The target is the HeH/LEM domain-containing protein.

Target sequence: MKVTNNSKALQGVHTTAGVVYVLPGETQDLDLTPEGHKGASRLTFMSVDGKAPAADGDEKAELLAKLKALGIDAAGNSKVETLRKKLEEAEAAAAAEKQKVMDELKALNVEFDAEANLEALQAALASAKA

Starting minibinder sequence: SMLFYMFRDVLLGIKKFKKELKSPKNQLKFAQDIGRKYPDFNEDGRIALSIAMLAIYIESKKDLEDLMNELRKVFDKETGERLARILKEVLGN

In silico complex, binder last:
Amino acid sequence: MKVTNNSKALQGVHTTAGVVYVLPGETQDLDLTPEGHKGASRLTFMSVDGKAPAADGDEKAELLAKLKALGIDAAGNSKVETLRKKLEEAEAAAAAEKQKVMDELKALNVEFDAEANLEALQAALASAKA
Amino acid sequence: SMLFYMFRDVLLGIKKFKKELKSPKNQLKFAQDIGRKYPDFNEDGRIALSIAMLAIYIESKKDLEDLMNELRKVFDKETGERLARILKEVLGN
């Protein structure tokens, strides 16, 4: 697939042959890994012309693992798009719950680490209410 | 976490060697040194490094703010804001 670096700085991309560096304004035809394609596609200054490498099973496994970590058991035969939507909804719900817990800690004048995960914040809240 | 530590370390190096790092050859060496120092990059680390490389070319407060906003756009709210704060802390003066 073709990868273009539209930034002013040298940029590294993950390919099947390792990290390859692309000069400012340069386009290279590269075999990106699934991770390399995902990373390059997130950046506004990198252009990728082509579909993600065939890693559908890896993405599905990652989505199922993330959902399981949030306490959600999704059917193994679910479509990737369905799993992405479920994960997005679960992450939004977790973010809302985290904010709710932090608001409750603020109301109790309890100092907390805003970077702590939800489990740690819930434990802090439970301790503050004991 | 390693992400924020790595990002700060990269920015301090860019601040120190900014003039030299405007050479693509020196940018290559710098990126390779970071890769050796932090061999367990996850995707967030690679993205943070990609954005940090643009700090070489910050010339104004507007350039700094634009790059801070890129961090906020690319990462989740908590991570993006903390990375933007580190960027401003290291290069904002």
């Amino acid at each position: 697939m073709k990868v273009t670096n539209n930034s002013k700085a040298l940029q590294g991309v993950h390919t099947t042959a390792g990290v390859v560096y692309v000069l400012p304004g340069e386009t290279q035809d590269l075999d990106l890994t699934p991770e390399g394609h995902k990373g390059a596609s997130r950046l506004t200054f990198m252009s990728v012309d082509g579909k993600a490498p065939a890693a559908d099973g890896d993405e599905k496994a990652e989505l199922l693992a993330k959902l399981k970590a949030l306490g959600i058991d999704a059917a193994g035969n679910s479509k990737v798009e369905t799993l992405r939507k479920k994960l997005e909804e679960a992450e939004a719900a977790a973010a809302a719950e985290k904010q709710k817990v932090m608001d409750e800690l603020k109301a109790l004048n309890v100092e907390f680490d805003a970077e702590a995960n939800l489990e740690a914040l819930q434990a802090a809240l439970a301790s503050a209410k004991a | 976490s390693m992400l924020f530590y790595m990002f700060r370390d990269v920015l301090l190096g860019i601040k120190k060697f900014k003039k030299e790092l405007k050479s693509p050859k020196n940018q290559l060496k710098f990126a390779q040194d970071i890769g050796r120092k932090y061999p367990d990059f996850n995707e967030d680390g690679r993205i943070a490094l990609s954005i940090a490389m643009l700090a070489i070319y910050i010339e104004s407060k507007k350039d700094l703010e634009d790059l801070m906003n890129e961090l906020r756009k690319v990462f989740d709210k908590e991570t993006g804001e903390r990375l933007a704060r580190i960027l401003k802390e290291v290069l904002g003066n």

All structures and outcomes described here are computed predictions, not measurements.

## Trial 1: positions 27 and 82

Changing binder Gln27 to Tyr and Arg82 to Asn is expected to hurt severely. In the starting design, Gln27 lies in helix 2, rests against target Leu10 and hydrogen-bonds to its backbone, while Arg82 in helix 5 makes no consistent contact. The variant cannot be placed reliably on the target, so its contacts are unknown. Losing the glutamine is the likelier cause, although neither change is tested alone. The starting design remains the template, the best design so far and the basis for the next trial.

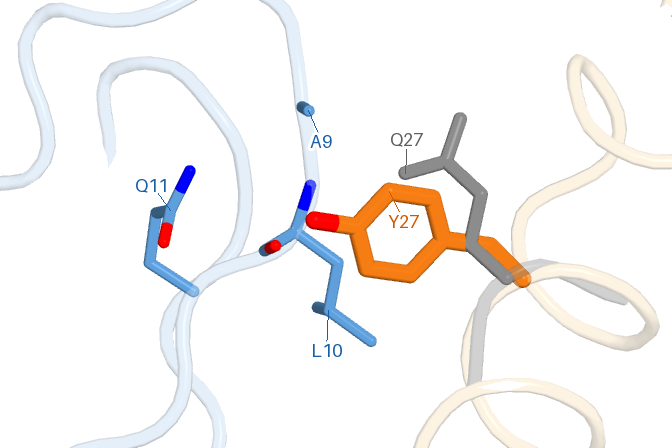
Gln27 to Tyr, overlaid on the starting design's pose, with the old side chain in gray, the new one in orange, and target Ala9, Leu10 and Gln11 in blue. Throughout, dashed lines are the polar contacts of just the one model drawn; the discussion ignores those that don't recur across predictions.

## Trial 2: position 32

Binder Gln32 to Phe, in helix 2, leaves the modelled interface about as good as before. Both side chains lie against target Tyr21, and pairing two aromatic rings appears to offer no advantage here. The template keeps Gln32.

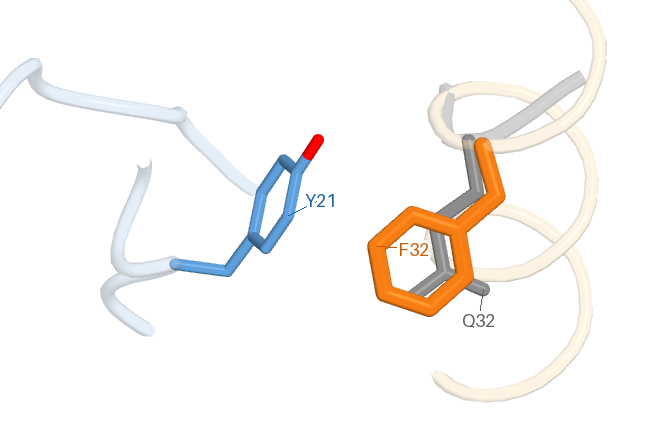
Gln32 to Phe beside target Tyr21.

## Trial 3: positions 51 and 54

With Ile51 to Trp and Leu54 to Ile in binder helix 3, the modelled interface deteriorates. Position 51 still meets target Leu43 and Phe45, and position 54 still meets Phe45. Elsewhere, binder Glu70 loses its hydrogen bond and packing with target Thr44, while binder Tyr57 gains a hydrogen bond to the backbone of target Lys8. The bulky indole or the β-branched isoleucine may shift how the binder sits on this hydrophobic patch. Neither is kept.

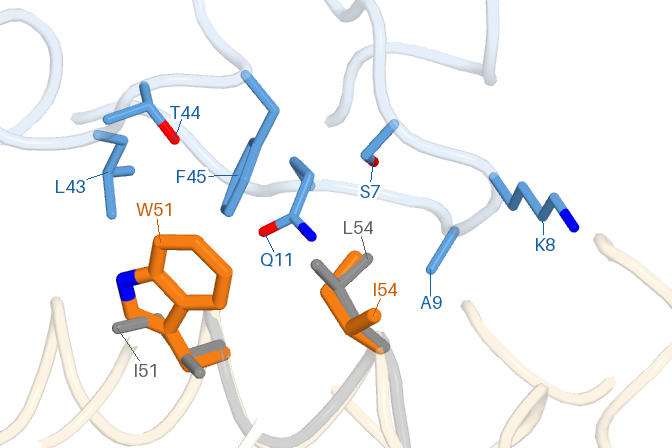
Ile51 to Trp and Leu54 to Ile, with target residues including Leu43, Thr44 and Phe45.

## Trial 4: position 47

Shortening binder Ile47 to Val, in helix 3, improves the modelled interface. Valine retains the contacts with target Gly39 and Arg42. Binder Arg46 moves from target His14 to Val19, and binder Val74 now rests against target Arg42. A smaller nonpolar side chain may let the binder settle more comfortably against the target helix. Val47 enters the template.

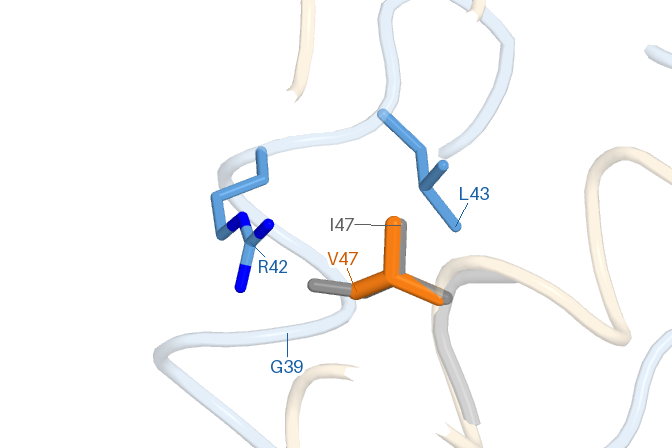
Ile47 to Val near target Gly39, Arg42 and Leu43, with the old binder overlaid on the new pose.

## Trial 5: position 57

Changing Tyr57 to Leu in binder helix 3 is expected to make little difference. Tyrosine lies across Lys8 and Ala9 in a target loop, whereas leucine reaches only Lys8. The ring's extra reach therefore seems dispensable, but with no gain from leucine, Tyr57 stays.

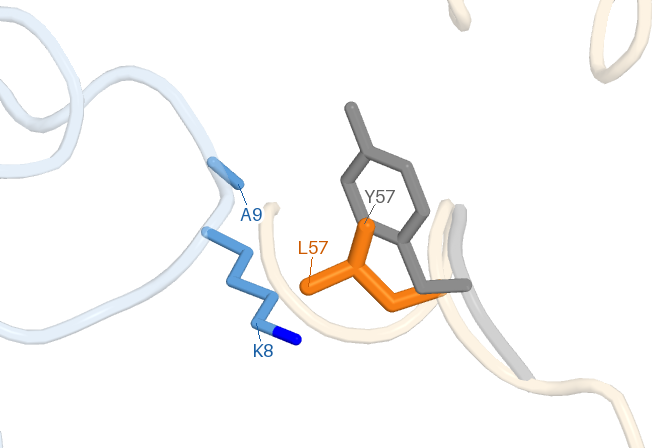
Tyr57 to Leu beside target Lys8 and Ala9.

## Trial 6: positions 43 and 46

Binder Glu43 to Tyr and Arg46 to Leu, both in helix 3, are together expected to hurt. Tyrosine replaces the glutamate's salt bridge to target Arg42 with a hydrogen bond and no longer touches target Lys38. Position 46 leaves target Val19 for Gly12, Val13 and His14. Removing a negative charge from beside two basic target residues is a plausible cause, though the leucine may contribute. The template is unchanged.

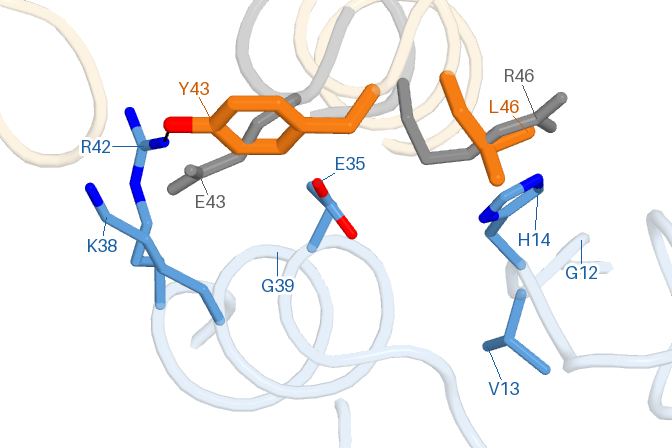
Glu43 to Tyr and Arg46 to Leu, with target residues including His14, Glu35, Lys38 and Arg42.

## Trial 7: positions 42 and 50

The binder takes Asn42 to His in a loop and Ser50 to Tyr in helix 3, and the modelled interface deteriorates sharply. Asn42 only grazes target Glu35, and histidine finds no lasting partner. Ser50 hydrogen-bonds to target Gln11 through both backbone and side chain, next to target Leu43 and Phe45. Tyrosine loses the side-chain bond to Gln11, although it touches more of the target and bonds to the backbone of Gly12. Binder Glu70 also loses its hydrogen bond to target Thr44. The added contacts may reflect crowding at a site suited to a small polar residue. Both changes are dropped.

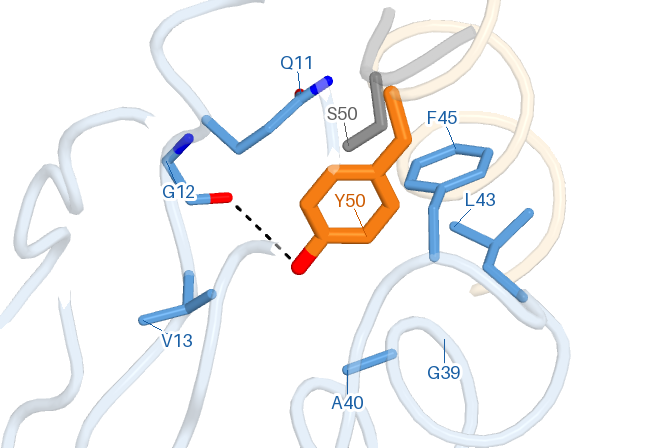
Ser50 to Tyr among target residues including Gln11, Gly12, Leu43 and Phe45.

## Trial 8: position 74

Binder Val74 to Ala, in helix 4, is expected to help. The backbone at this position keeps its hydrogen bond to target Arg42, while the packing against that residue disappears. Binder Leu54 gains a contact with target Ser7. The contacts do not clearly explain the gain, though less bulk may ease the fit around the arginine. Ala74 joins Val47 in the template.

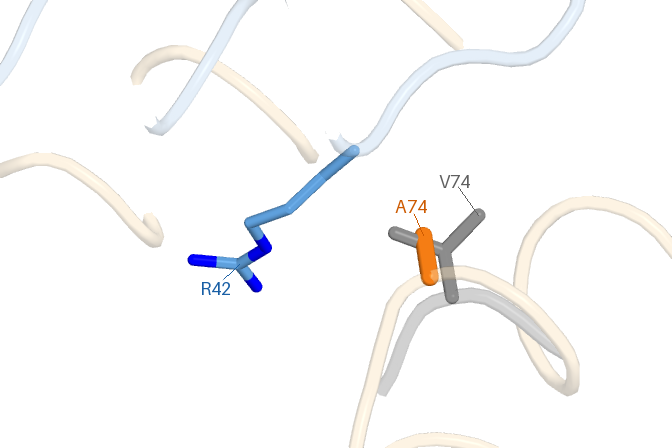
Val74 to Ala beside target Arg42.

## Trial 9: position 47

On changing binder Val47 to Glu, the modelled interface deteriorates greatly. Glutamate still touches target Gly39 but loses contact with target Arg42, forming no salt bridge despite their opposite charges. Binder Glu43 also loses its own salt bridge to Arg42 and its contact with target Lys38. A carboxylate is probably costly to strip of water in this close-packed spot, and it may disturb the neighboring charge pair. Val47 is retained.

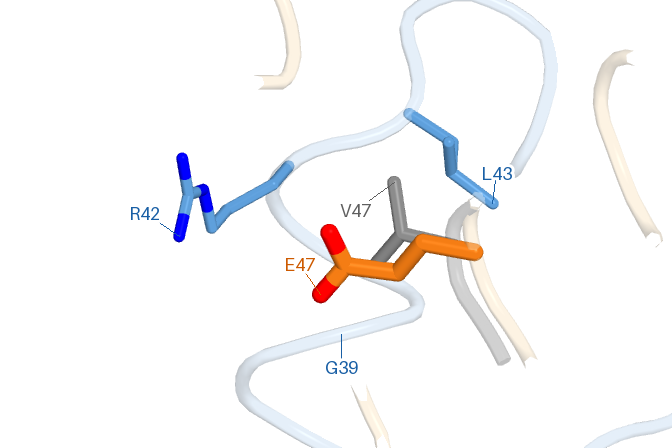
Val47 to Glu near target Gly39, Arg42 and Leu43.

## Trial 10: position 32

Binder Gln32 to Val is expected neither to help nor to hurt. Valine touches target Tyr21, as glutamine and phenylalanine do, suggesting that this helix 2 position is insensitive to side-chain size. The template stays as it is.

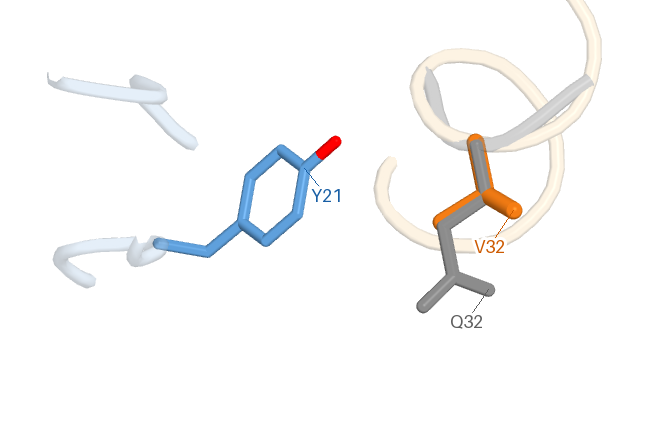
Gln32 to Val beside target Tyr21.

## Trial 11: positions 44 and 53

Combining Asp44 to Gln with Met53 to Thr in binder helix 3 is expected to hurt. The aspartate's salt bridge to target Arg42 becomes a hydrogen bond. Methionine only brushes target Ala9, Leu10 and Gln11, whereas threonine hydrogen-bonds to Gln11. Among other shifts, binder Arg46 gains a hydrogen bond to target His14 and binder Leu54 leaves target Ser7. The new bonds may not repay the lost charge pairing, but the two changes cannot be judged separately. Neither is carried forward.

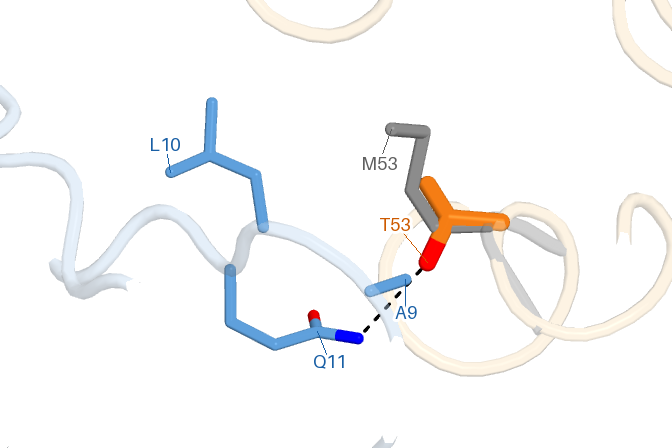
Met53 to Thr near target Ala9, Leu10 and Gln11.

## Trial 12: positions 27 and 54

Binder Gln27 to Leu and Leu54 to Asp bring a large deterioration in the modelled interface. Leucine at position 27 still touches target Leu10 but cannot hydrogen-bond to its backbone. Aspartate at position 54 hydrogen-bonds to target Ser7 but gives up the contact with target Phe45. Losing a polar anchor and placing a charge beside a hydrophobic patch could each be costly. The template keeps Gln27 and Leu54.

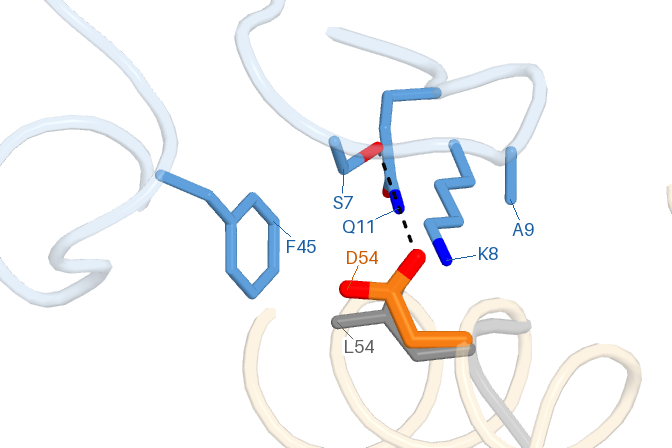
Leu54 to Asp, with target residues including Ser7, Gln11 and Phe45.

## Trial 13: position 50

Changing binder Ser50 to Leu is expected to hurt. The backbone hydrogen bond to target Gln11 survives, as do the contacts with target Leu43 and Phe45, but the hydroxyl's bond to Gln11 gives way to simple packing. Together with the tyrosine variant, this suggests that the site prefers a small hydrogen-bonding side chain despite its hydrophobic neighbors. Ser50 stays.

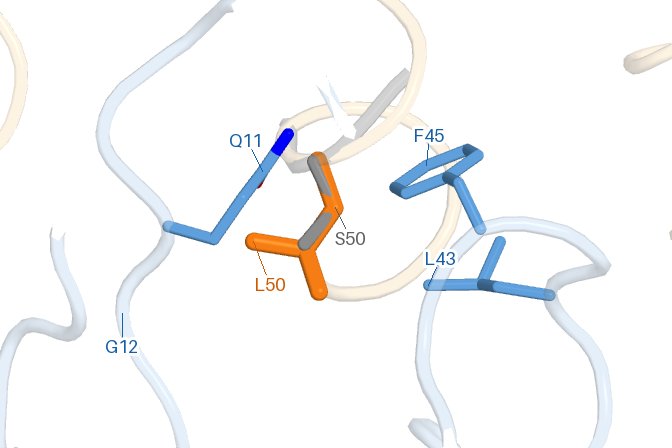
Ser50 to Leu among target Gln11, Gly12, Leu43 and Phe45.

## Trial 14: positions 31 and 41

With binder Ala31 to Gln in helix 2 and Phe41 to Met in a loop, the modelled interface improves. Glutamine keeps alanine's contact with target Tyr21 and reaches the backbone of target Leu10 to form a hydrogen bond. Binder Gln27 gains a contact with target Ala9, while binder Gln32 draws away from Tyr21. Neither residue at position 41 consistently meets the target, so the new bond is the likelier source of the gain, although no variant isolates it. Both changes enter the template.

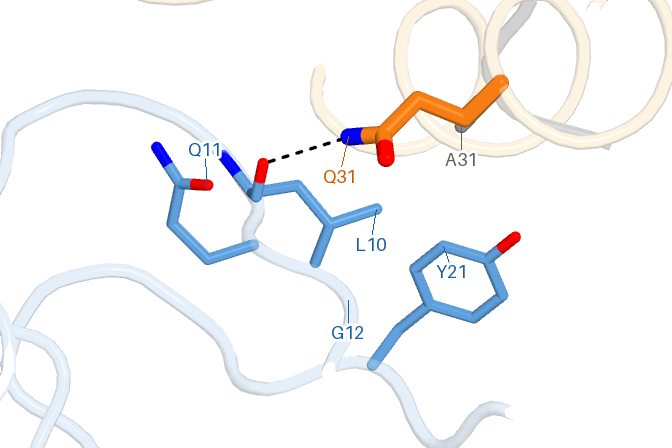
Ala31 to Gln near target Leu10, Gln11, Gly12 and Tyr21.

## Trial 15: position 32

Binder Gln32 to Lys is predicted to be neutral. Lysine rests against target Tyr21, which the glutamine now only skims. Restoring this contact brings no evident benefit, so the template retains Gln32.

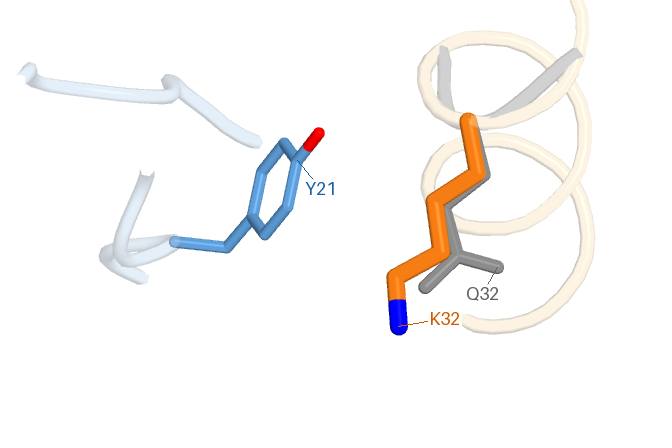
Gln32 to Lys beside target Tyr21, with the old binder overlaid on the new pose.

## Trial 16: position 43

After changing binder Glu43 to Lys, the modelled interface deteriorates. Glutamate touches target Glu35, Lys38 and Gly39 and forms a salt bridge with target Arg42, while lysine keeps only the Glu35 contact. Binder Ser50 also loses contact with target Phe45. Although the reversal removes a like-charge pairing with Glu35, attraction to Arg42 seems to matter more, consistent with the tyrosine variant in trial 6. Glu43 is kept.

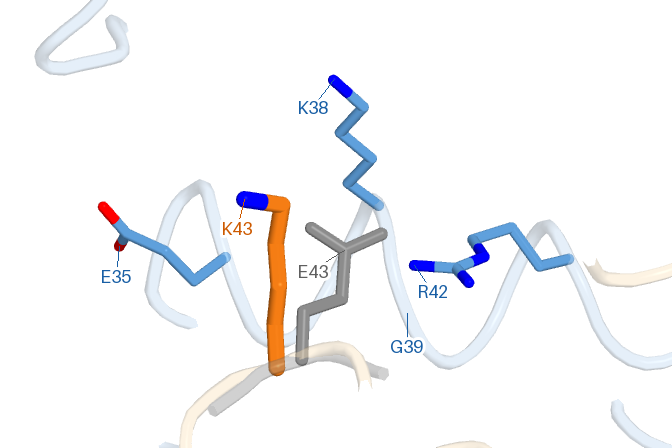
Glu43 to Lys near target Glu35, Lys38, Gly39 and Arg42.

## Final design

The best design overall is that of trial 14, carrying Ala31 to Gln, Phe41 to Met, Ile47 to Val and Val74 to Ala. Its interface is modelled with confidence and is predicted to be far better than that of the starting design.

Final sequence: SMLFYMFRDVLLGIKKFKKELKSPKNQLKFQQDIGRKYPDMNEDGRVALSIAMLAIYIESKKDLEDLMNELRKAFDKETGERLARILKEVLGN

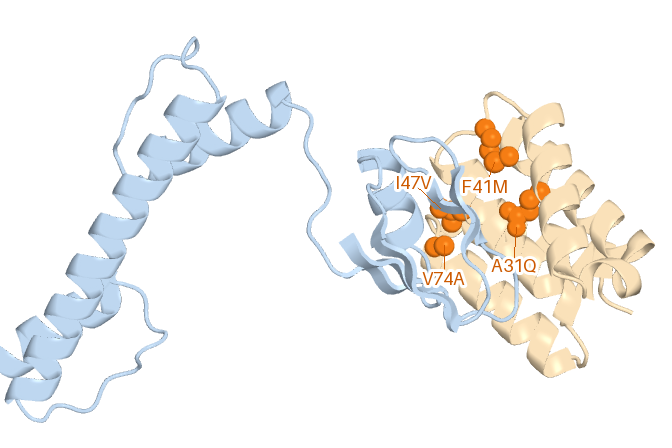
The final complex, with the target in pale blue, the binder in pale orange and side chains that differ from the start as orange spheres.

## What the target wants from a binder

Along target Leu10 and Gln11, the predictions favor hydrogen-bonding side chains: glutamines at binder positions 27 and 31 to reach the Leu10 backbone, and a small serine at 50 for Gln11. At the hydrophobic patch of target Leu43 and Phe45, they favor keeping the aliphatic Ile51 and Leu54 of the binder.

Around target Arg42, they favor acidic residues at binder positions 43 and 44, with compact nonpolar ones nearby, valine at 47 and alanine at 74. The evidence for positions 27, 31, 44, 51 and 54 comes only from paired changes. Binder Leu28, against target Leu10 and Tyr21, and binder Glu70, bonded to target Thr44, also form part of the interface but are never varied. Binder position 32 tolerates diverse side chains, and 57 accepts leucine.

The changes to avoid in the binder, according to the predictions, are bulk at 50, a negative charge at 47 and loss of the acid at 43. With less certainty, the same holds for bulk at 51, a negative charge at 54 and loss of the acid at 44 or the glutamine at 27.